# Binding a DUF3173 protein with a minibinder

The binder covers a loop-rich surface of a DUF3173 domain-containing protein from Flavobacteriales, taking in its N-terminus and a nearby cluster of lysines and arginines. All structures and binding effects here are model predictions, and experiments might show otherwise.

Target: MKKTNTYEPIDREIVKQMSIDIQAYLVENNLERVKTKDLMPFLIEKGYFPHDRKKGYPLRQILNDLERSEELSLLPQASPEKLEVEREKDKSKKISTYWYFNPVK

Starting binder, 90 residues: SILRRFERFLRYLRNEGARDRNFRFNIRRFVEIVERNLDRELADLFKGEVYLVLSDEGEEEPLTDEEIVEDLISVIEDFIEELRRRARQQ

Structure prediction before any mutation:
Amino acid sequence: MKKTNTYEPIDREIVKQMSIDIQAYLVENNLERVKTKDLMPFLIEKGYFPHDRKKGYPLRQILNDLERSEELSLLPQASPEKLEVEREKDKSKKISTYWYFNPVK
Amino acid sequence: SILRRFERFLRYLRNEGARDRNFRFNIRRFVEIVERNLDRELADLFKGEVYLVLSDEGEEEPLTDEEIVEDLISVIEDFIEELRRRARQQ
Repeated sequence: MKKTNTYEPIDREIVKQMSIDIQAYLVENNLERVKTKDLMPFLIEKGYFPHDRKKGYPLRQILNDLERSEELSLLPQASPEKLEVEREKDKSKKISTYWYFNPVK
Repeated sequence: SILRRFERFLRYLRNEGARDRNFRFNIRRFVEIVERNLDRELADLFKGEVYLVLSDEGEEEPLTDEEIVEDLISVIEDFIEELRRRARQQ
């Protein structure tokens, strides 16, 4: 079994195909501002992921990697919203990223 | 065998799960058993998957104990399938 958290560079062609499928899904169902957790059943059905864990985390990993590599344009439906939140365990503040999906025009 | 230990722990999670206030301690003890009884690469993968589920990193919303247990069940099921596949190849 391969390590699930050992990451190879993302296949750009797979991300481009995912973008096409997400776009069709959002338009056909008249959906906006969809969270990663709510896309996961569709993406699993299409074969992009074997299952979901942590309510959309596999998709958020891809999004975070695309953001780090400055390749978010490959998945233009996705928009990050950065919010300062207080961590309960030590009252520190950190910036959390929340992802929302909208059809592109 | 280590496969039987995985199967026993799966039954524990399915039957007791989040109702057992000690489930986090119990899964951590199980990871230690796996580390002693499985090859290092596979044991490290198991530990990584379990600890990812237990962590709060990368979450948009907190998971409930029930949701955490559901994810732990999924991890263990994946490893049972892999261990069965390897046993068939031997």

Each mutant is compared with its parent, the best design so far, and only improvements are carried forward. Changed residues are always the binder's, and the partners they touch are the target's.

## Mutant 1

The binder gets aspartate in place of both Ser55 and Glu61, and arginine in place of Glu82. The originals touch target Lys54, Lys37 and Met1, respectively. Do these changes compromise recognition?

Prediction: Yes, recognition is compromised. Both aspartates keep the old contacts, but Arg82 leaves Met1, and the binder's loop loses backbone hydrogen bonds that may have steadied it.

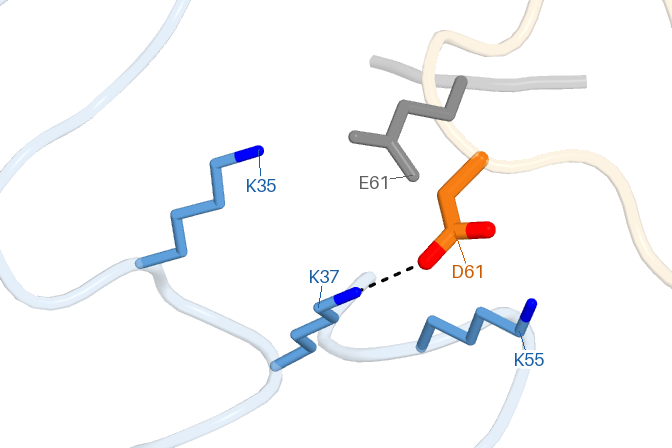
Aspartate in place of Glu61 near target Lys37 and Lys55, with the old side chain gray, the new one orange and target residues blue. Each close-up shows one of several predicted models, with close polar atoms joined by dashes; the text goes by what most predictions agree on, which may be fewer bonds.

## Mutant 2

This mutant has glutamate in place of Gly48, which lacks a lasting partner, and phenylalanine in place of Leu52, which lies against target Lys54 and Tyr57. If made, would it lose grip?

Prediction: No, its grip would tighten, and it becomes the parent. Glu48 forms a salt bridge with Lys3, while the larger Phe52 also reaches Thr4 and Asn5. Engaging more of the target's N-terminus probably helps.

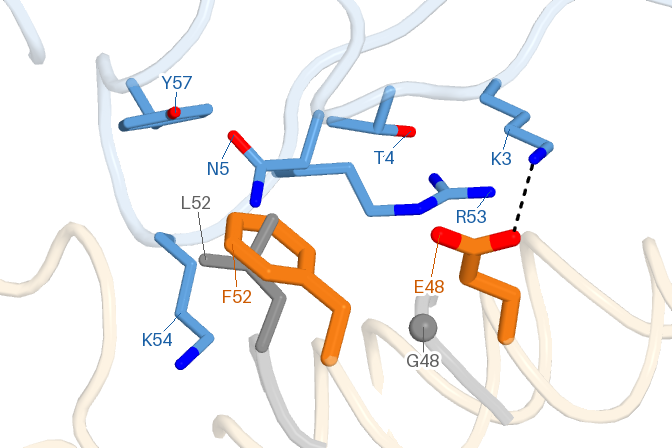
Phenylalanine in place of Leu52 and glutamate in place of Gly48, with target Lys3, Thr4, Asn5 and Tyr57.

## Mutant 3

Binder Leu45 touches Met1 and Lys3, Glu60 pairs with Lys35 and rests against Arg60 and Tyr98, and Glu61 grazes Tyr98. What happens to binding with aspartate in place of all three?

Prediction: Binding probably deteriorates sharply. Asp45 pairs with Lys3 but leaves Met1, and Asp61 hydrogen-bonds to Tyr98. Asp60, a carbon shorter, apparently cannot reach Lys35.

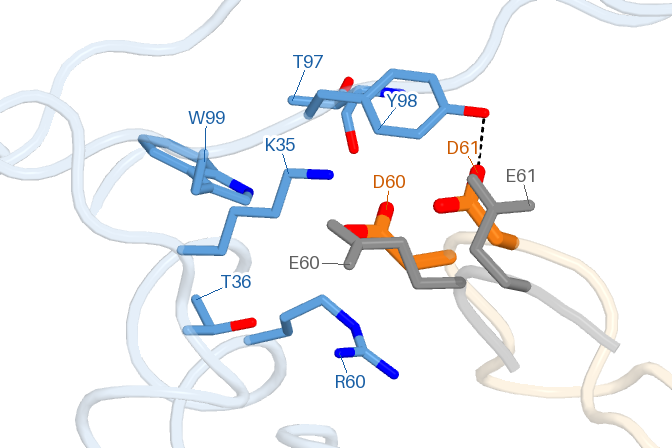
Aspartate in place of Glu60 and Glu61, with target Lys35, Arg60 and Tyr98.

## Mutant 4

Binder Glu49 contacts Lys3 and Thr4, Gly58 contacts Arg60, and Asp71 and Ser74 meet Arg53. Do threonine, histidine, tyrosine and lysine in their respective places compromise recognition?

Prediction: Yes, severely. No reliable bound arrangement emerges, so contacts cannot explain the loss.

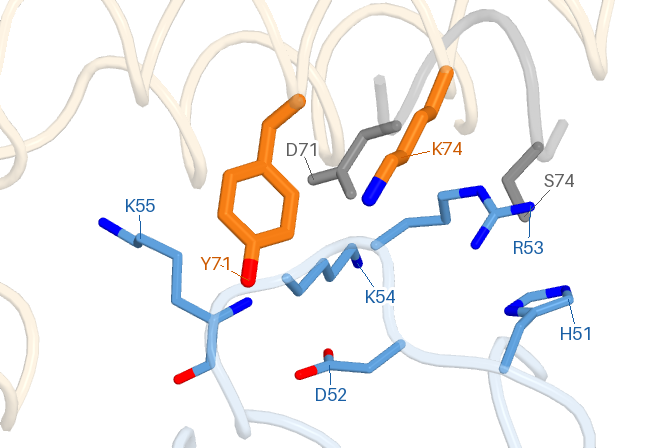
Tyrosine in place of Asp71 and lysine in place of Ser74, with target Arg53 and Lys54.

## Mutant 5

Consider tryptophan in place of Leu45 and glutamine in place of Glu49, both at the target's N-terminus, with aspartate for Glu59 (paired with Lys54) and proline for Val75 (grazing Arg53). Would this mutant lose grip?

Prediction: Yes, its grip would loosen greatly. Gln49 shifts from Lys3 and Thr4 to Arg53, while the other three keep their partners. Proline may also distort the binder's fourth helix.

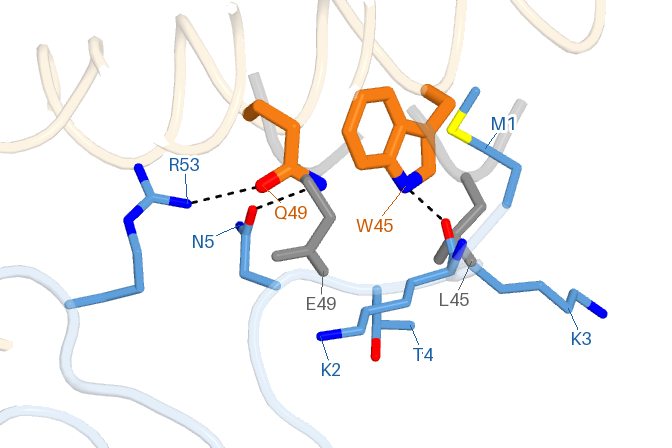
Glutamine in place of Glu49 and tryptophan in place of Leu45, with target Met1, Lys3, Thr4 and Arg53.

## Mutant 6

Binder Glu59 pairs with Lys54, Leu63 touches Lys54 and Lys55, Glu77 has no regular partner, and Asp78 holds His51 and Arg53. What happens with alanine, methionine, arginine and glutamate in their respective places?

Prediction: Binding probably improves, making this the parent. Glu78 keeps both partners and reaches Met1, and binder Glu49 gains a bridge to Arg53. These gains may outweigh the contacts given up by Ala59 and Met63.

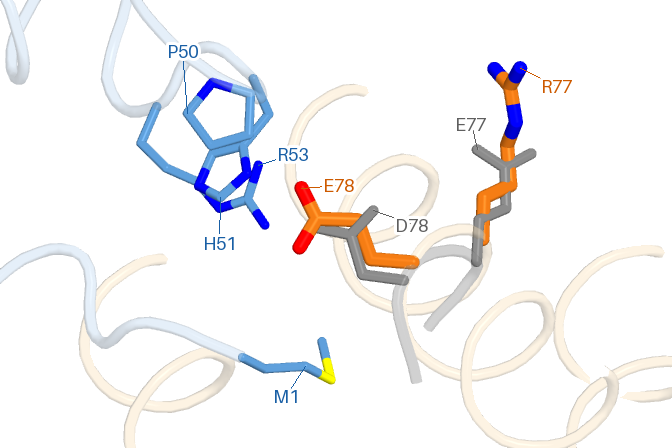
Glutamate in place of Asp78 and arginine in place of Glu77, with target Met1, His51 and Arg53.

## Mutant 7

The changes are phenylalanine in place of Leu45 (touching Met1 and Lys3), glutamine in place of Glu57 (Asn5 and Lys54) and methionine in place of Phe79 (Met1). Do they compromise recognition?

Prediction: No, recognition improves, and all three are kept. Gln57 preserves its hydrogen bonds and Met79 only brushes Met1. Phe45 spreads across Met1, Lys2 and Lys3, a plausible source of the gain.

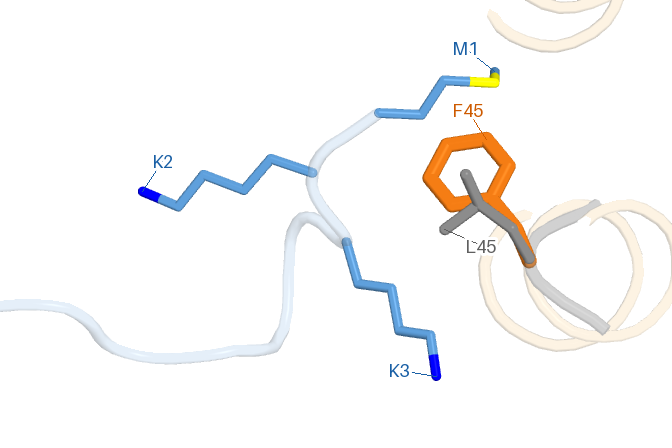
Phenylalanine in place of Leu45, with target Met1, Lys2 and Lys3.

## Mutant 8

Take isoleucine in place of Glu48, which pairs with Lys3, and aspartate in place of Glu78, which spans Met1, His51 and Arg53. Would this mutant lose grip?

Prediction: Yes, its grip would loosen. Ile48 cannot form the salt bridge, and the shorter Asp78 keeps its polar bonds but misses Met1. Either loss could be responsible.

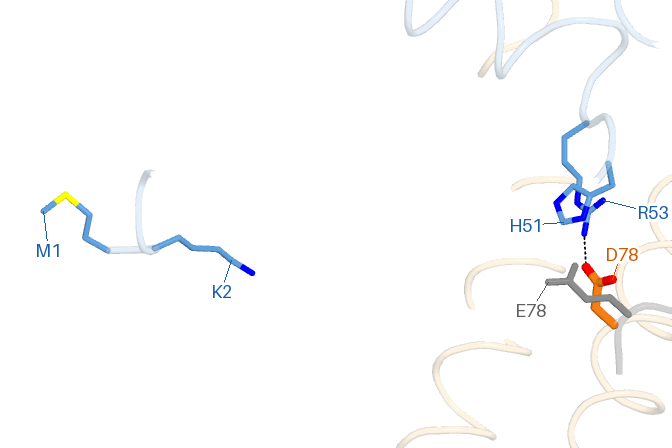
Aspartate in place of Glu78, with target Met1, His51 and Arg53.

## Mutant 9

What happens to binding with tyrosine in place of Leu42 (touching Met1), asparagine for Glu49 (Lys3, Thr4 and Arg53), leucine for Met63 (Lys54) and aspartate for Glu70 (Lys55)?

Prediction: Binding probably deteriorates. Tyr42 and Leu63 keep their partners, but Asn49 retains only Thr4 and Asp70 disengages. Lost salt bridges are a likely cause.

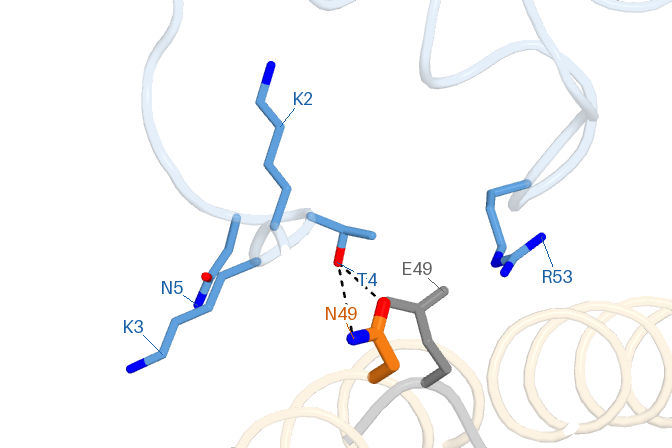
Asparagine in place of Glu49, with target Lys3, Thr4 and Arg53.

## Mutant 10

Binder Val53 and Met63 contact Lys54, while Glu78 bonds to His51 and Arg53. Do isoleucine, phenylalanine and methionine in their respective places compromise recognition?

Prediction: Yes, badly. Uncharged Met78 rests against His51 with neither polar bond, and Ile53 loses a backbone hydrogen bond. Packing alone seems a poor substitute.

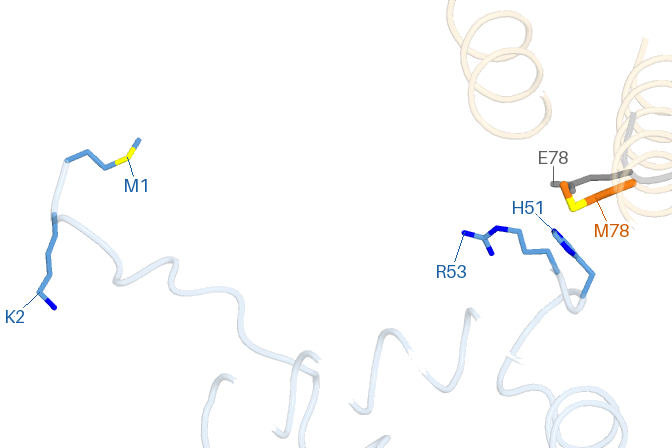
Methionine in place of Glu78, with target His51 and Arg53.

## Mutant 11

This mutant carries alanine in place of Ser55 (contacting Lys54), isoleucine in place of Val75 (Arg53) and tyrosine in place of Glu78 (Met1, His51 and Arg53). Would it lose grip?

Prediction: Yes, its grip would loosen markedly. Ala55 keeps the backbone bond, but Ile75 and Tyr78 lie against His51 and lose Arg53. Their bulk may disturb the fit, since binder Phe45 and Glu48 also lose packing.

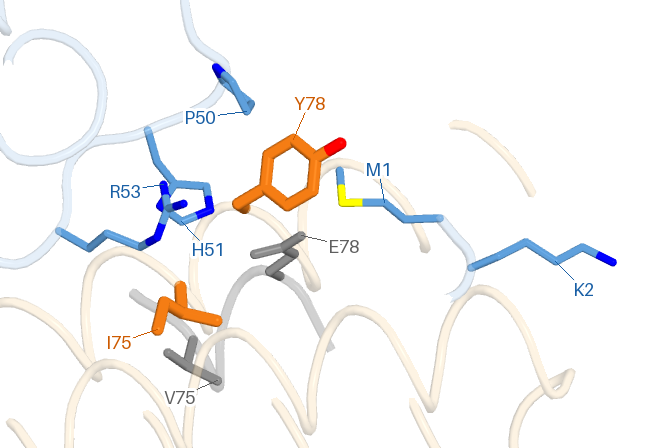
Tyrosine in place of Glu78 and isoleucine in place of Val75, with target Pro50, His51 and Arg53.

## Mutant 12

What happens to binding with serine in place of Glu49, which links Lys3, Thr4 and Arg53, and glutamine in place of Asp56, which skims Lys54 and Lys89?

Prediction: Binding probably deteriorates steeply, and the binder cannot be placed with confidence. Small, neutral serine may be unable to link those target segments.

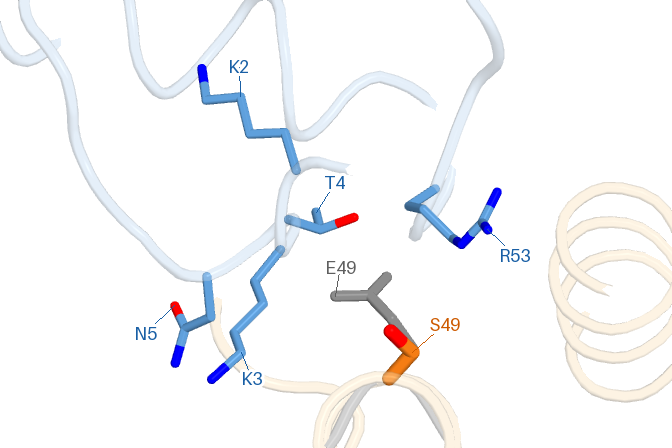
Serine in place of Glu49, laid onto the parent's pose, with target Lys3, Thr4 and Arg53.

## Mutant 13

The binder gets valine in place of Glu60 (paired with Lys35), tryptophan in place of Met63 (touching Lys54) and asparagine in place of Asp71 (Arg53 and Lys54). Is recognition compromised?

Prediction: Yes, severely. There is no dependable complex to inspect, though removing two acids plausibly weakens attraction to this basic surface.

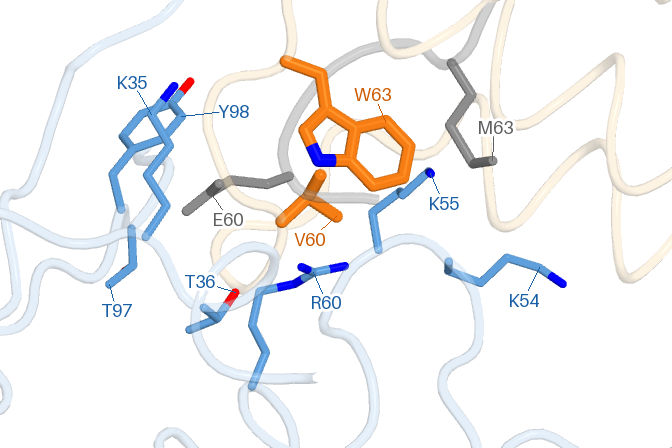
Valine in place of Glu60 and tryptophan in place of Met63, with target Lys35, Lys54 and Arg60.

## Mutant 14

Binder Glu60 pairs with Lys35, while Asp71, Val75 and Glu78 surround Arg53. With leucine, serine, phenylalanine and isoleucine in their respective places, would the mutant lose grip?

Prediction: Yes, its grip would loosen greatly. The binder shifts, and none of the new residues holds Lys35 or Arg53, probably reflecting lost charge pairing.

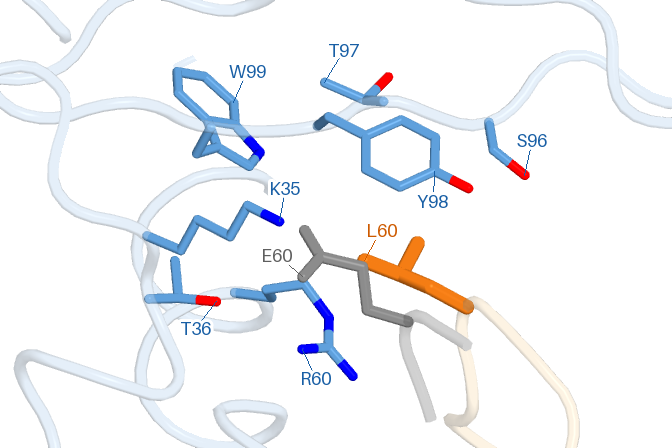
Leucine in place of Glu60, with target Lys35, Arg60 and Tyr98.

## Mutant 15

What happens to binding with aspartate in place of Glu60 (contacting Lys35), tyrosine for Glu70 (Lys55), serine for Asp71 (Arg53 and Lys54) and lysine for Glu82 (Met1)?

Prediction: Binding probably deteriorates sharply. Asp60 pairs with target Arg60 instead, Tyr70 and Lys82 disengage, and binder Phe45 leaves the target's N-terminus. New loop contacts apparently cannot compensate.

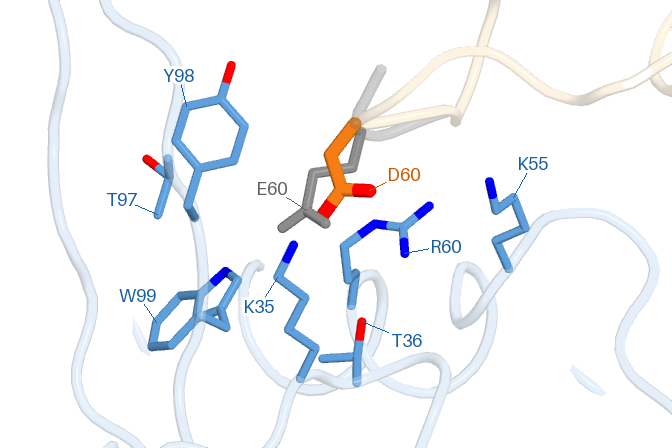
Aspartate in place of Glu60, with target Lys35 and Arg60.

## Mutant 16

Do lysine in place of Glu48 and glutamine in place of Glu78 compromise recognition? The two acids pair with target Lys3 and Arg53, respectively.

Prediction: Yes, recognition is compromised. Lys48 leaves Lys3, perhaps repelled by it. Gln78 hydrogen-bonds to His51 and Arg53 but lacks the charge for a salt bridge.

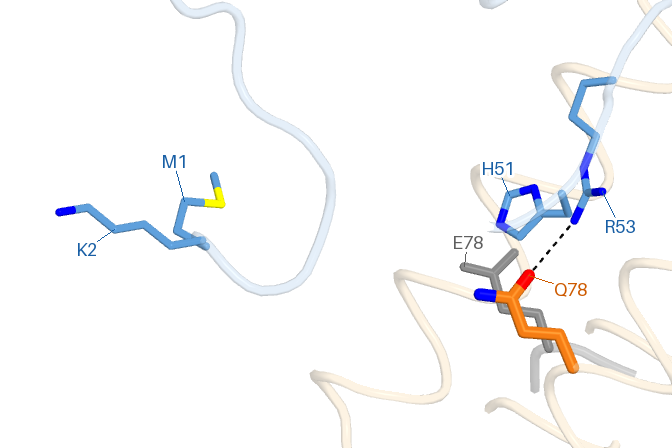
Glutamine in place of Glu78, with target His51 and Arg53.

## Mutant 17

Consider phenylalanine in place of Ala59 (grazing Lys54 and Arg60), glutamine for Glu60 (paired with Lys35), alanine for Ser74 (bonded to Arg53) and aspartate for Glu82 (touching Met1). Would this mutant lose grip?

Prediction: Yes, its grip would loosen substantially. Phe59 and Asp82 keep similar contacts. Gln60 trades Lys35 for the Thr97 backbone and Ala74 loses its hydrogen bond, both likely costs.

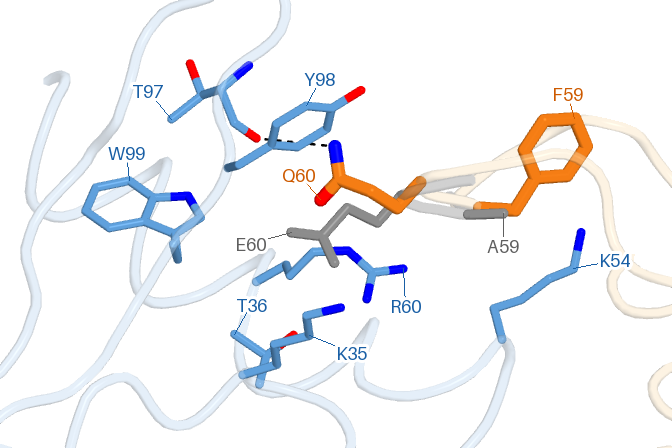
Glutamine in place of Glu60 and phenylalanine in place of Ala59, with target Lys35, Arg60 and Thr97.

## What the target wants

The best design is mutant 7, which includes the changes of mutants 2 and 6 and is predicted to bind far better than the start.

Final binder: SILRRFERFLRYLRNEGARDRNFRFNIRRFVEIVERNLDRELADFFKEEVYFVLSDQGAEEPMTDEEIVEDLISVIREMIEELRRRARQQ

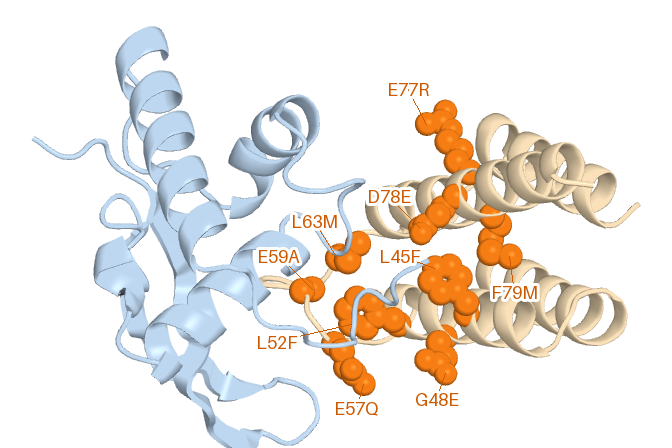
The final complex, with the target pale blue, the binder pale orange and side chains that differ from the start as orange spheres.

Because changes always come in groups, individual roles are inferred. The predictions favor aromatic rings at binder positions 45 and 52, covering the target's N-terminus, and acids facing its basic residues: Glu48 for Lys3, Glu49 and Glu78 for Arg53, Glu60 for Lys35 and Glu70 for Lys55. They also favor keeping binder Asp71 and Ser74 beside Arg53, along with the loop's backbone bonds to target Lys54 and Arg60.

They disfavor shortening or neutralizing the binder's glutamates at 49, 60 and 78, placing positive charge at 48, 74 or 82, and putting proline or extra bulk at 75.